# Designing an antibody Fv against a Bacillales N-acetyltransferase

The binder covered a surface of a Bacillales N-acetyltransferase formed by several β-strands, a neighbouring helix and nearby loops. The strands offered hydrophobic side chains interspersed with polar ones, while the helix presented a proline, a phenylalanine and several charged residues. All structures and binding effects described here were computed, and none was measured in an experiment.

Target sequence: MEIKQTVNKFYVGEESQPSAEITFVPAGDQRFIIDHTFVSDDLRGQGMGLQLVERVVQHAREQGKMIVPLCPFAKKTIDQHQHLQDVLVK

Starting Fv: VH: QVQLQQPGAELVKPGASVKLSCKASGYTFTNYVMHWVKQRPGRGLEWIGRIYPPDAYTKYNEKFKSKATLTVDKPSSTAYMQLSSLTSEDSAVYYCARQDLGLGSAFVYWGQGTTLTVSS VL: QAVVTQESALTTSPGETVTLTCRSSTGAITDFEDVNWVQEKPDHLFTGLIGGTTERIPGVPARFSGSLIGDKAALTITGAQTEDEAIYFCALDSNSFWVFGGGTKLTVL

Modelled complex:
């Protein structure tokens, strides 16, 4: 399934009712806040959540920004995957 | 040592507003989220909302959206909560609590609470 | 809005293992939620114990642990001590919206 992007999210399926999504918000010039992650029950266990977090991490790298993971899934995912931690606000 | 200092008590009249303070020390204030929590006897704890200081990014419990306004003063490392149109239902202890960021998370550090009494 | 339910009271003895539970009205607690455990001692002394559902906060005694058991989050105290007599709250985070449970009064006799 293809991950699509709008200004403040990466998502799968329909933009108005995505089957999976991750939302990030600019925080000043140097940071993104991740405050929402959703994966529908039928997509869970397929690595979709990790792929969404990876997309936000890659986006932060490209923009030269750090990440503040405020939602539980994003925080846990970055904690568990050392290669995603270069953009983590300390 | 991380500390969150709150005034011990506030006494106010119904219909007034009050601005409760939480002065942070011992860490970089702009790197951490600050939460506000209400405690009434026998009613447990209610989450009011949180603020991320760099851009004052807020999120509120819908129950408190018309009651509470969260702000920060970055130079003084102080978080504020304004409560408006006070009634006796607003009499409670109010805490600030810092959320840890990065690889760990929790309500680790709490202020001692401000006891707000709304009385005619 | 979720309702978070805890036992109202539990009694244990020094040296015993006790488990406090935390249940969400919206279903099982998963990786898309986060549970914090907070201890309240007399005079409104709040201390964080567990964050990220399972991660003990540095400086918290090793007898405290967090886990998932079936649909619920759990705080386990292995070898309870008299100073563990307190009220324990769980707090559930779902997409940056926090709900506290009603608290469990733990008595250690």
């Amino acid at each position: 399934m293809e991950i699509k992007q709008t200004v403040n999210k990466f998502y799968v399926g329909e933009e108005s009712q995505p089957s999976a999504e991750i939302t990030f918000v600019p925080a000043g010039d140097q940071r993104f806040i991740i405050d929402h992650t959703f994966v529908s029950d039928d997509l869970r266990g397929q690595g979709m959540g990790l792929q969404l977090v990876e997309r936000v991490v890659q986006h932060a790298r490209e923009q030269g920004k750090m990440i503040v993971p405020l939602c539980p899934f994003a925080k846990k995912t970055i904690d568990q995957h050392q290669h995603l931690q270069d953009v983590l606000v300390k | 040592q991380v500390q969150l200092q709150q005034p011990g008590a506030e006494l106010v009249k119904p219909g007034a507003s009050v601005k409760l303070s939480c002065k942070a020390s011992g860490y970089t204030f702009t790197n951490y989220v600050m939460h506000w929590v209400k405690q009434r006897p026998g009613r447990g704890l209610e989450w009011i909302g949180r603020i991320y200081p760099p851009d004052a990014y807020t999120k509120y419990n819908e129950k408190f959206k018309s009651k509470a306004t969260l702000t920060v003063d970055k130079p003084s490392s102080t978080a504020y909560m304004q409560l408006s149109s006070l009634t006796s239902e607003d009499s409670a202890v109010y805490y600030c609590a810092r959320q840890d960021l990065g690889l760990g998370s929790a309500f680790v550090y709490w202020g001692q609470g401000t006891t707000l009494t709304v009385s005619s | 809005q979720a309702v978070v339910t805890q036992e109202s009271a539990l009694t244990t003895s020094p040296g015993e293992t006790v488990t406090l539970t935390c249940r969400s009205s919206t279903g099982a607690i998963t990786d898309f939620e986060d549970v914090n455990w907070v201890q309240e001692k007399p005079d409104h002394l709040f201390t964080g114990l567990i964050g990220g559902t399972t991660e003990r906060i540095p400086g918290v005694p090793a007898r405290f642990s967090g886990s998932l058991i079936g649909d619920k989050a759990a705080l386990t105290i292995t070898g309870a001590q008299t100073e563990d007599e307190a009220i324990y709250f769980c707090a559930l985070d779902s997409n940056s919206f926090w709900v506290f449970g009603g608290g469990t009064k733990l008595t250690v006799l």

Residues are numbered sequentially along each chain, without an antibody numbering scheme. At the start, CDR-H2 lay over the target's V25, A27, I33, D35, V68 and L70, and CDR-H3 reached its helical D79. The light chain covered target H36, T37, V39, R44, P72 and F73. Each variant was built from the running best and compared with it.

## 1. Heavy-chain Y52S and light-chain D93E

Heavy-chain Y52, in CDR-H2, rested against target V68, and light-chain D93, in CDR-L3, lay against target P72. Changing them to serine and glutamate made binding far less likely, by the model, and the starting design was retained.

No reliable binding mode emerged. Serine is probably too small to cover a hydrophobic patch as tyrosine does, although the longer light-chain acid may also have contributed.

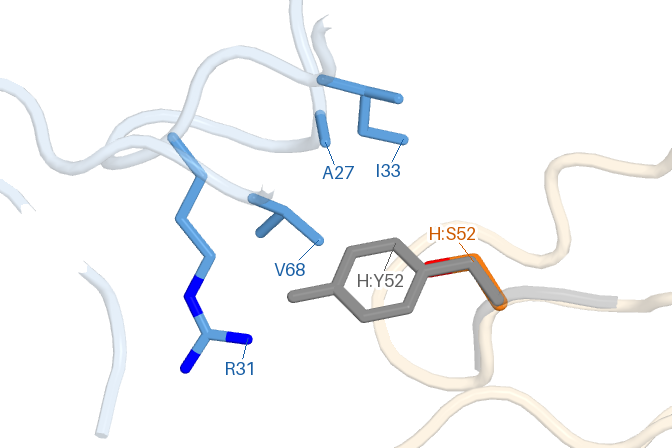
Heavy-chain Y52S near target R31, I33 and V68, with the variant laid onto the earlier pose; in the close-ups, old side chains are gray, new ones orange and target residues blue. These views use one predicted model apiece and draw its polar contacts as dashes; some don't hold up in repeat predictions, and the text doesn't count them.

## 2. Heavy-chain P54T and Y57D, light-chain D34F

In CDR-H2, heavy-chain P54 only grazed target R31, whereas Y57 covered target V25, I33 and D35 and hydrogen-bonded to D35. Light-chain D34, in CDR-L1, touched target P72. Predicted affinity was much lower with the three substitutions, which were discarded.

Again the model could not place the Fv with confidence. Y57D was a plausible cause, since it removed a broad ring and put a negative charge near target D35, but its effect was not separated from the others.

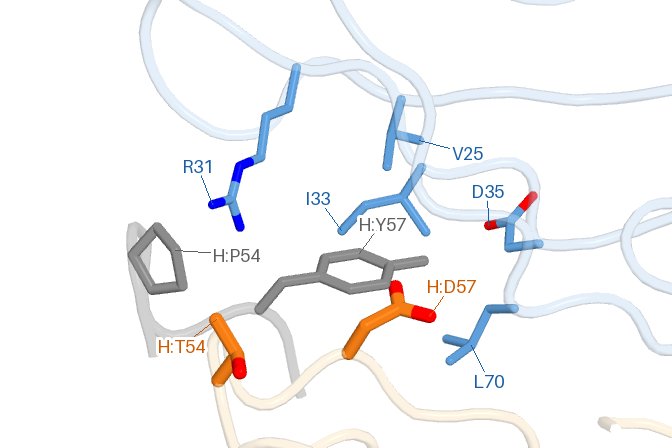
Heavy-chain Y57D and P54T with target V25, R31, I33, D35 and L70.

## 3. Heavy-chain L103I and light-chain N95D

Heavy-chain L103, in CDR-H3, contacted target D79. Light-chain N95, in CDR-L3, sat against target H36 and hydrogen-bonded to it. The variant carrying L103I and N95D was expected to be a stronger binder and became the running best.

Light-chain D95 preserved both interactions with H36 and added a hydrogen bond to the target's T37 backbone, while heavy-chain I103 made no persistent contact. Elsewhere, light-chain D93 formed a salt bridge with target K75, and heavy-chain D55 and light-chain S96 gained bonds to the target backbone. Aspartate keeps the shape of asparagine but accepts hydrogen bonds more strongly, which may have helped seat the loop.

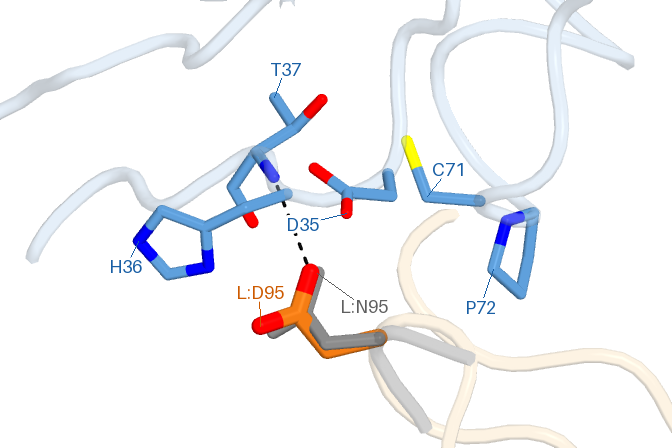
Light-chain N95D among target D35, H36, T37, C71 and P72.

## 4. Heavy-chain D55F and Y57L

Heavy-chain D55 touched target A27, bonded to the G28 backbone and formed a salt bridge with R31. Its CDR-H2 neighbour Y57 still spanned target V25, I33 and D35. Introducing phenylalanine and leucine was predicted to weaken binding greatly, so the running best stood.

The pose shifted. Heavy-chain F55 reached target A27 and I33, and L57 retained only I33. Neither side chain could reproduce the lost polar interactions, suggesting that these strands needed charge and hydrogen bonding as well as hydrophobic cover.

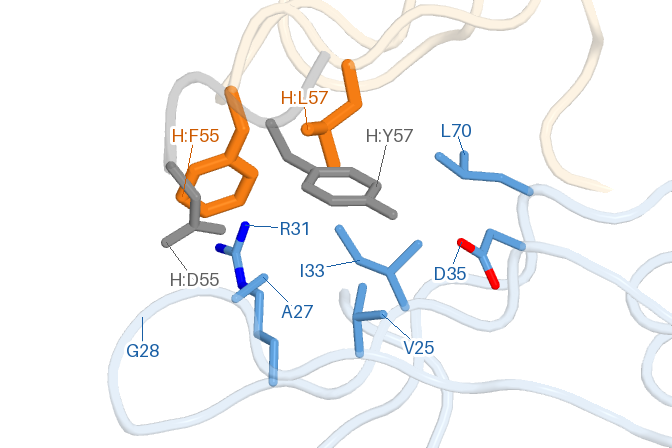
Heavy-chain D55F and Y57L beside target V25, A27, G28, R31, I33 and D35.

## 5. Light-chain D31R, T53A and D95H

Light-chain D31, in CDR-L1, lay against target F73, and T53, in CDR-L2, brushed target K76. Light-chain D95 held target H36 and the T37 backbone. Together, D31R, T53A and D95H were predicted to be severely damaging and were dropped.

The variant had no dependable pose. Two acids had been removed, and an arginine added, near a surface bearing target R44, K75 and K76, so poorer charge matching was a reasonable explanation. Histidine may also have been too bulky for light-chain position 95.

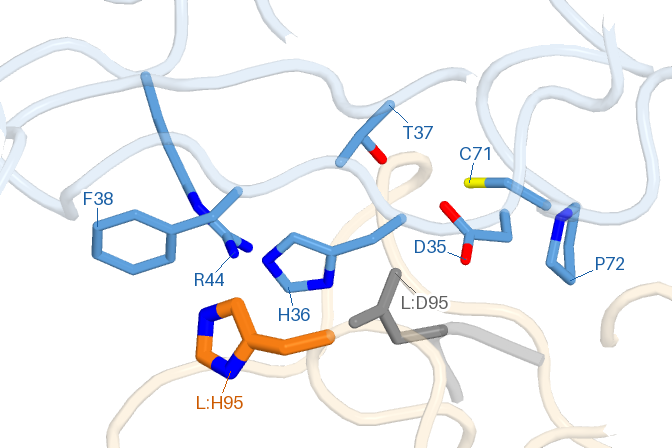
Light-chain D95H with target D35, H36, T37, F38 and P72.

## 6. Heavy-chain F29S and D55E

Heavy-chain F29, in CDR-H1, had no lasting contact with the target, while D55 engaged target A27, G28 and R31. With serine and glutamate at these positions, predicted affinity was higher, and both were carried forward.

Heavy-chain E55 kept the A27 contact and the R31 salt bridge, though not the G28 bond, and S29 stayed off the target. Heavy-chain N31 newly engaged target K90 and the V89 backbone, and heavy-chain R50 bonded to the target's L70 backbone. Heavy-chain S105 and light-chain D34 lost their hold on target K75. Glutamate preserved the charge that phenylalanine had removed, but the gain could equally have come from F29S reshaping CDR-H1.

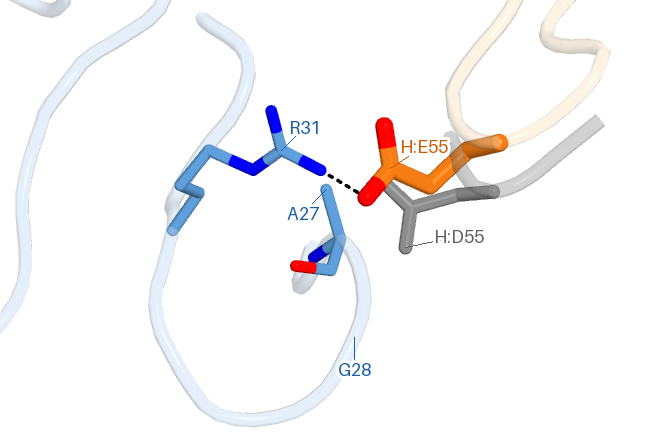
Heavy-chain D55E next to target A27, G28 and R31.

## 7. Heavy-chain S105T and light-chain F97L

Neither heavy-chain S105, in CDR-H3, nor light-chain F97, in CDR-L3, now touched the target consistently. The model judged the S105T and F97L variant more likely to bind, making it the running best.

Heavy-chain T105 settled against P72 and K75 of the target helix, whereas light-chain L97 remained out of contact. Threonine's extra methyl group may have filled space beside the helix, though an indirect effect of the leucine could not be excluded.

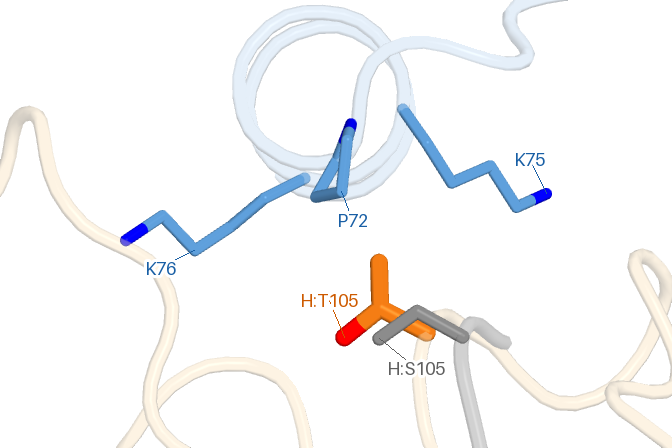
Heavy-chain S105T beside target P72, K75 and K76.

## 8. Heavy-chain D100E and G102P, light-chain E55N

These substitutions altered heavy-chain D100 and G102 in CDR-H3 and light-chain E55 in CDR-L2, none of which had a stable target contact. The combination was predicted to be tolerated, with essentially no change in binding, and was not adopted.

Heavy-chain P102 met target L88, while the other two new residues stayed clear. Heavy-chain L101 gained target L70, and I103 gained target K75 and D79. However, heavy-chain Y52 lost L70, Y57 lost its packing against D35, and L101 lost a backbone bond to K75. Gains and losses appeared to cancel.

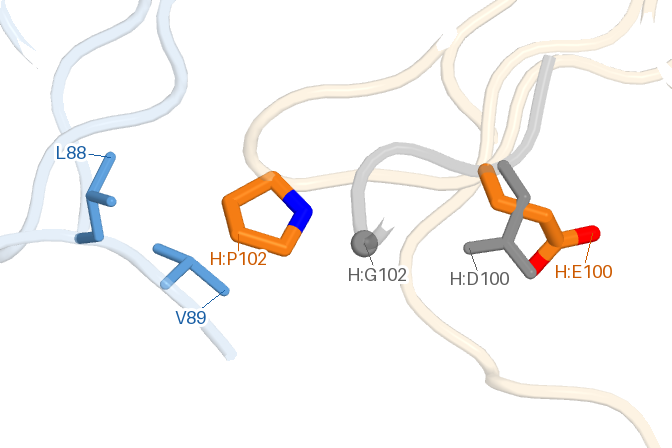
Heavy-chain G102P and D100E near target L88 and V89, with the old binder laid onto the new pose.

## 9. Heavy-chain V33E and light-chain D34W

Heavy-chain V33, in CDR-H1, lay at the edge of target L70, and light-chain D34 adjoined target P72. The variant with glutamate and tryptophan was expected to be a much weaker binder and was set aside.

Heavy-chain E33 now pressed against L70, and light-chain W34 against P72 and K75. Meanwhile, heavy-chain R50 lost its packing with L70, and heavy-chain T105 lost both helix residues. The large indole probably displaced the threonine, and a carboxylate beside leucine may have been costly to shield from water.

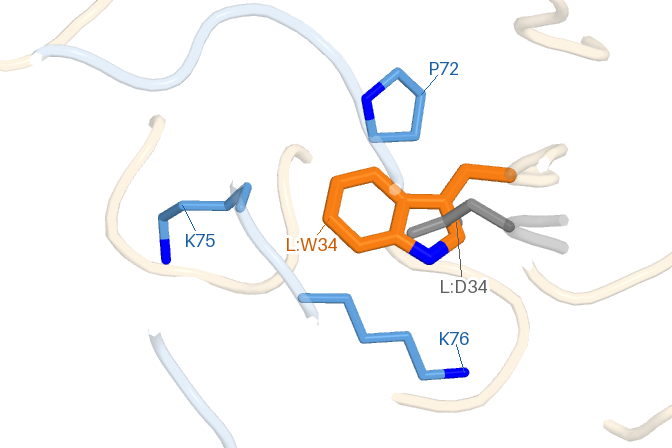
Light-chain D34W against target P72, K75 and K76.

## 10. Heavy-chain Y57R and light-chain T30N

Heavy-chain Y57 covered target V25 and I33 and hydrogen-bonded to D35. Light-chain T30, in CDR-L1, was only marginally in contact with target R44. Replacing them with arginine and asparagine sharply lowered predicted affinity, leaving the running best in place.

Heavy-chain R57 still reached V25 and I33 and formed a salt bridge with D35, while light-chain N30 remained peripheral. Heavy-chain R50 lost its bond to the target's L70 backbone, and T105 lost target P72. Complementary charge was not enough here, perhaps because a flexible arginine supported the pose less well than a rigid ring.

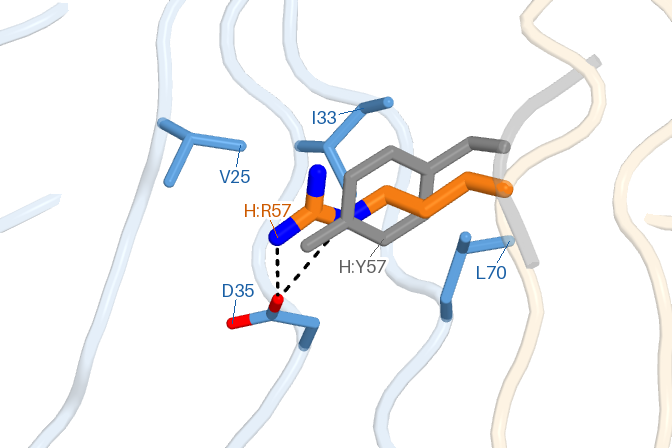
Heavy-chain Y57R over target V25, I33, D35 and L70.

## 11. Light-chain T30V and D34E

Within CDR-L1, light-chain T30 skimmed target R44 and D34 rested on target P72. The T30V and D34E pair was predicted to be highly damaging and was not kept.

Both new residues made more contacts: light-chain V30 leaned on R44, and E34 touched target P72, F73 and K76, with a salt bridge to K76. Between them, however, light-chain D31 and E33 lost their backbone hydrogen bonds to K76, and E33 lost its salt bridge with R44. As with phenylalanine and tryptophan, a side chain larger than aspartate may have fitted poorly at light-chain position 34.

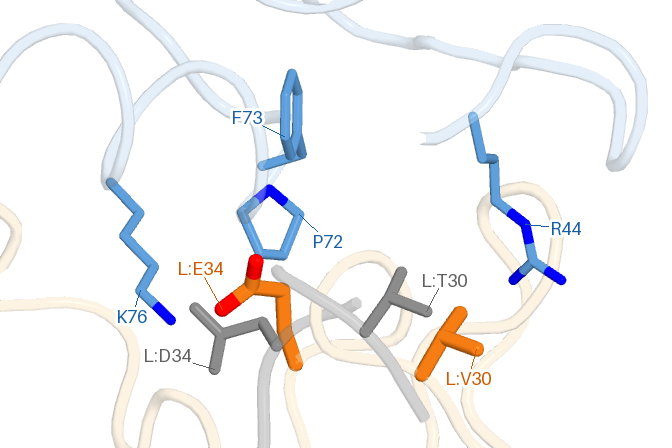
Light-chain D34E and T30V with target R44, P72, F73 and K76.

## 12. Heavy-chain L101I and light-chain F32L

Heavy-chain L101, in CDR-H3, used its backbone to hydrogen-bond with target K75. Light-chain F32, in CDR-L1, nestled among target T37, F38, V39, R44 and F73. By the model, the L101I and F32L variant was less likely to bind, so the running best was unchanged.

Heavy-chain I101 maintained the backbone bond, but light-chain L32 no longer reached T37 or F38. Leucine probably underfilled the space occupied by the ring, and a new hydrogen bond from light-chain T30 to R44 apparently did not compensate.

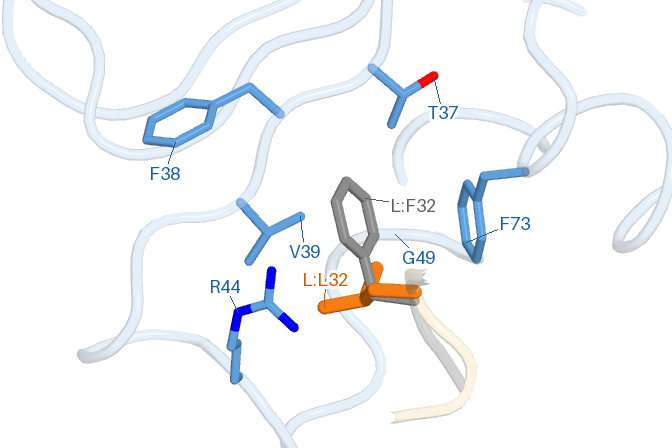
Light-chain F32L among target T37, F38, V39, R44 and F73.

## 13. Heavy-chain Y52F and light-chain E33P

Heavy-chain Y52 now hydrogen-bonded to target R31 and covered target I33, V68 and L70. Light-chain E33, in CDR-L1, formed a salt bridge with target R44 and a backbone bond to K76. Substituting phenylalanine and proline was predicted to weaken binding, and neither was retained.

Heavy-chain F52 kept the hydrophobic contacts but lacked the hydroxyl needed for R31. Light-chain P33 lost both polar interactions, and heavy-chain N31 released target V89 and K90. Losses in either chain could have explained the result.

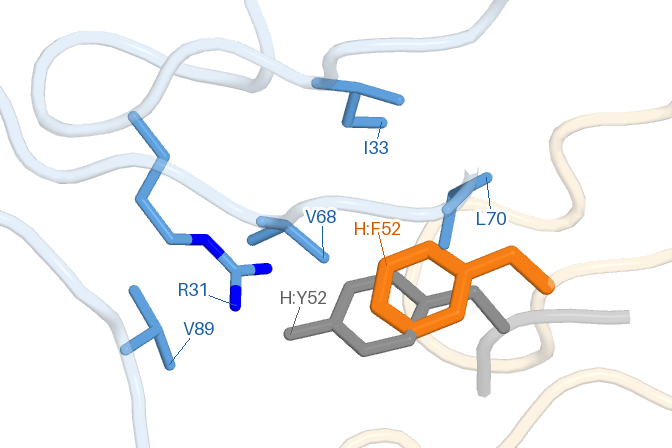
Heavy-chain Y52F with target R31, I33, V68, L70 and V89.

## 14. Heavy-chain G102P and F107Y, light-chain E55N

Heavy-chain G102 and F107, in CDR-H3, and light-chain E55 all lacked persistent target contacts. G102P, F107Y and E55N together were predicted to be advantageous, and this variant became the running best.

Heavy-chain P102 just grazed target K75, and the other two new residues stayed off the target. Heavy-chain E55 gained a bond to the target's G28 backbone, I103 reached target D79, and L101 took over target L70 from R50 and Y52. Proline may have stiffened CDR-H3, but variant 8 shared G102P and E55N without a gain. Either F107Y helped or D100E had offset a benefit; the contacts did not reveal which.

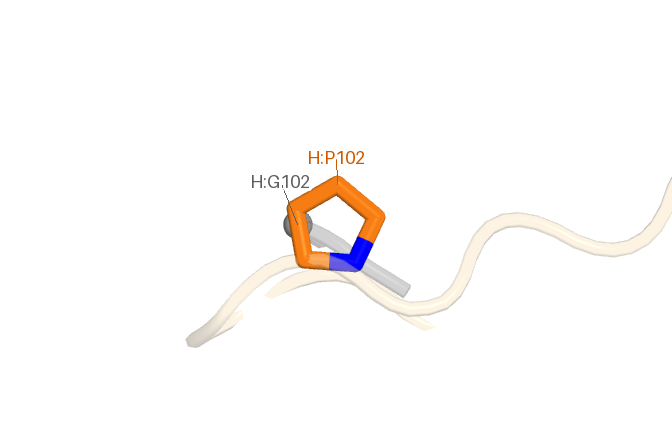
Heavy-chain G102P, with no target residue close enough to be drawn.

## 15. Heavy-chain Y52F, L101F and G104I

Heavy-chain Y52 bonded to target R31 and lay against target I33 and V68. In CDR-H3, L101 contacted target L70, and G104 was just within reach of target D79. Predicted affinity was lower after the three substitutions, which were rejected.

Heavy-chain F52 touched V68 and L70 without the R31 bond, F101 moved to target V68 and P69, and I104 found no steady partner. Heavy-chain E55 also lost its bond to target G28. Both Y52F variants thus fared worse, consistent with a useful hydroxyl, although neither tested it alone.

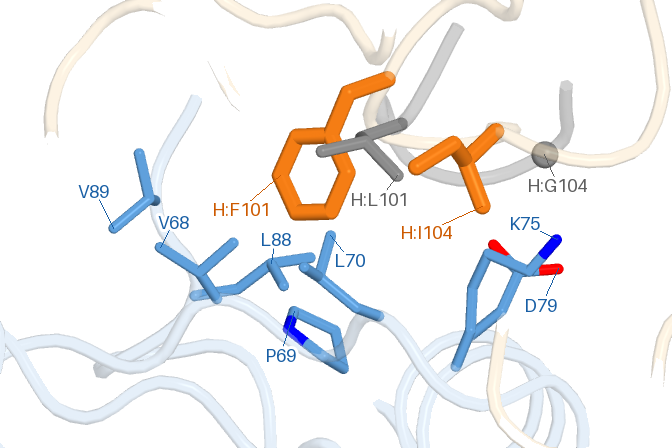
Heavy-chain L101F and G104I near target V68, P69, L70, K75 and D79.

## The best design and what the target favors

Variant 14 was the best overall, with a confidently modelled interface and much stronger predicted binding than the starting Fv. It carried heavy-chain F29S, D55E, G102P, L103I, S105T and F107Y, and light-chain E55N, N95D and F97L.

Final Fv: VH: QVQLQQPGAELVKPGASVKLSCKASGYTSTNYVMHWVKQRPGRGLEWIGRIYPPEAYTKYNEKFKSKATLTVDKPSSTAYMQLSSLTSEDSAVYYCARQDLPIGTAYVYWGQGTTLTVSS VL: QAVVTQESALTTSPGETVTLTCRSSTGAITDFEDVNWVQEKPDHLFTGLIGGTTNRIPGVPARFSGSLIGDKAALTITGAQTEDEAIYFCALDSDSLWVFGGGTKLTVL

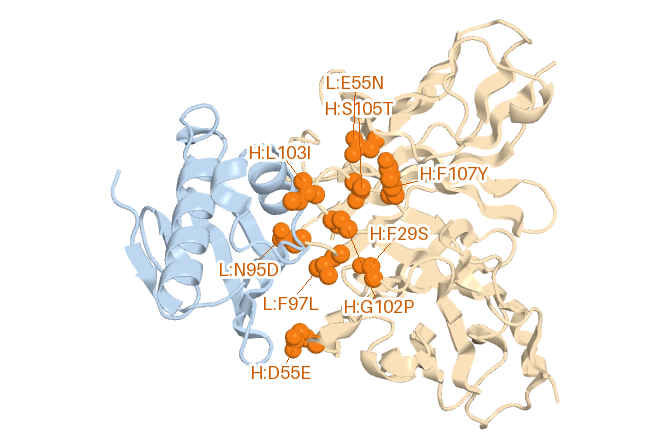
The final complex, with the target in pale blue, the binder in pale orange and side chains that differ from the start as orange spheres.

Because substitutions were tested in groups, the preferences at individual positions are inferences. Over the target's strands, the predictions favored tyrosines at heavy-chain 52 and 57, which covered V25, I33, V68 and L70 while hydrogen-bonding to R31 and D35. They also favored an acid at heavy-chain 55 to pair with target R31. Heavy-chain L101 and I103 supplied aliphatic contacts with target L70, D79, Q85 and L88, while the compact T105 lay by target K75 and N31 held target V89 and K90.

In the light chain, the predictions favored phenylalanine at 32, between target T37, V39, R44 and F73, and aspartate at 95, against target H36. Acids at light-chain 31, 33 and 34 suited the basic surroundings of target R44 and K76, with aspartate the preferred size at 34.

The predictions argued against removing those rings or tyrosine hydroxyls, enlarging light-chain 34, reversing charge in CDR-L1, or placing an acid beside target L70. New contacts, even salt bridges, were not enough when they came at the expense of the surrounding hydrogen bonds and packing.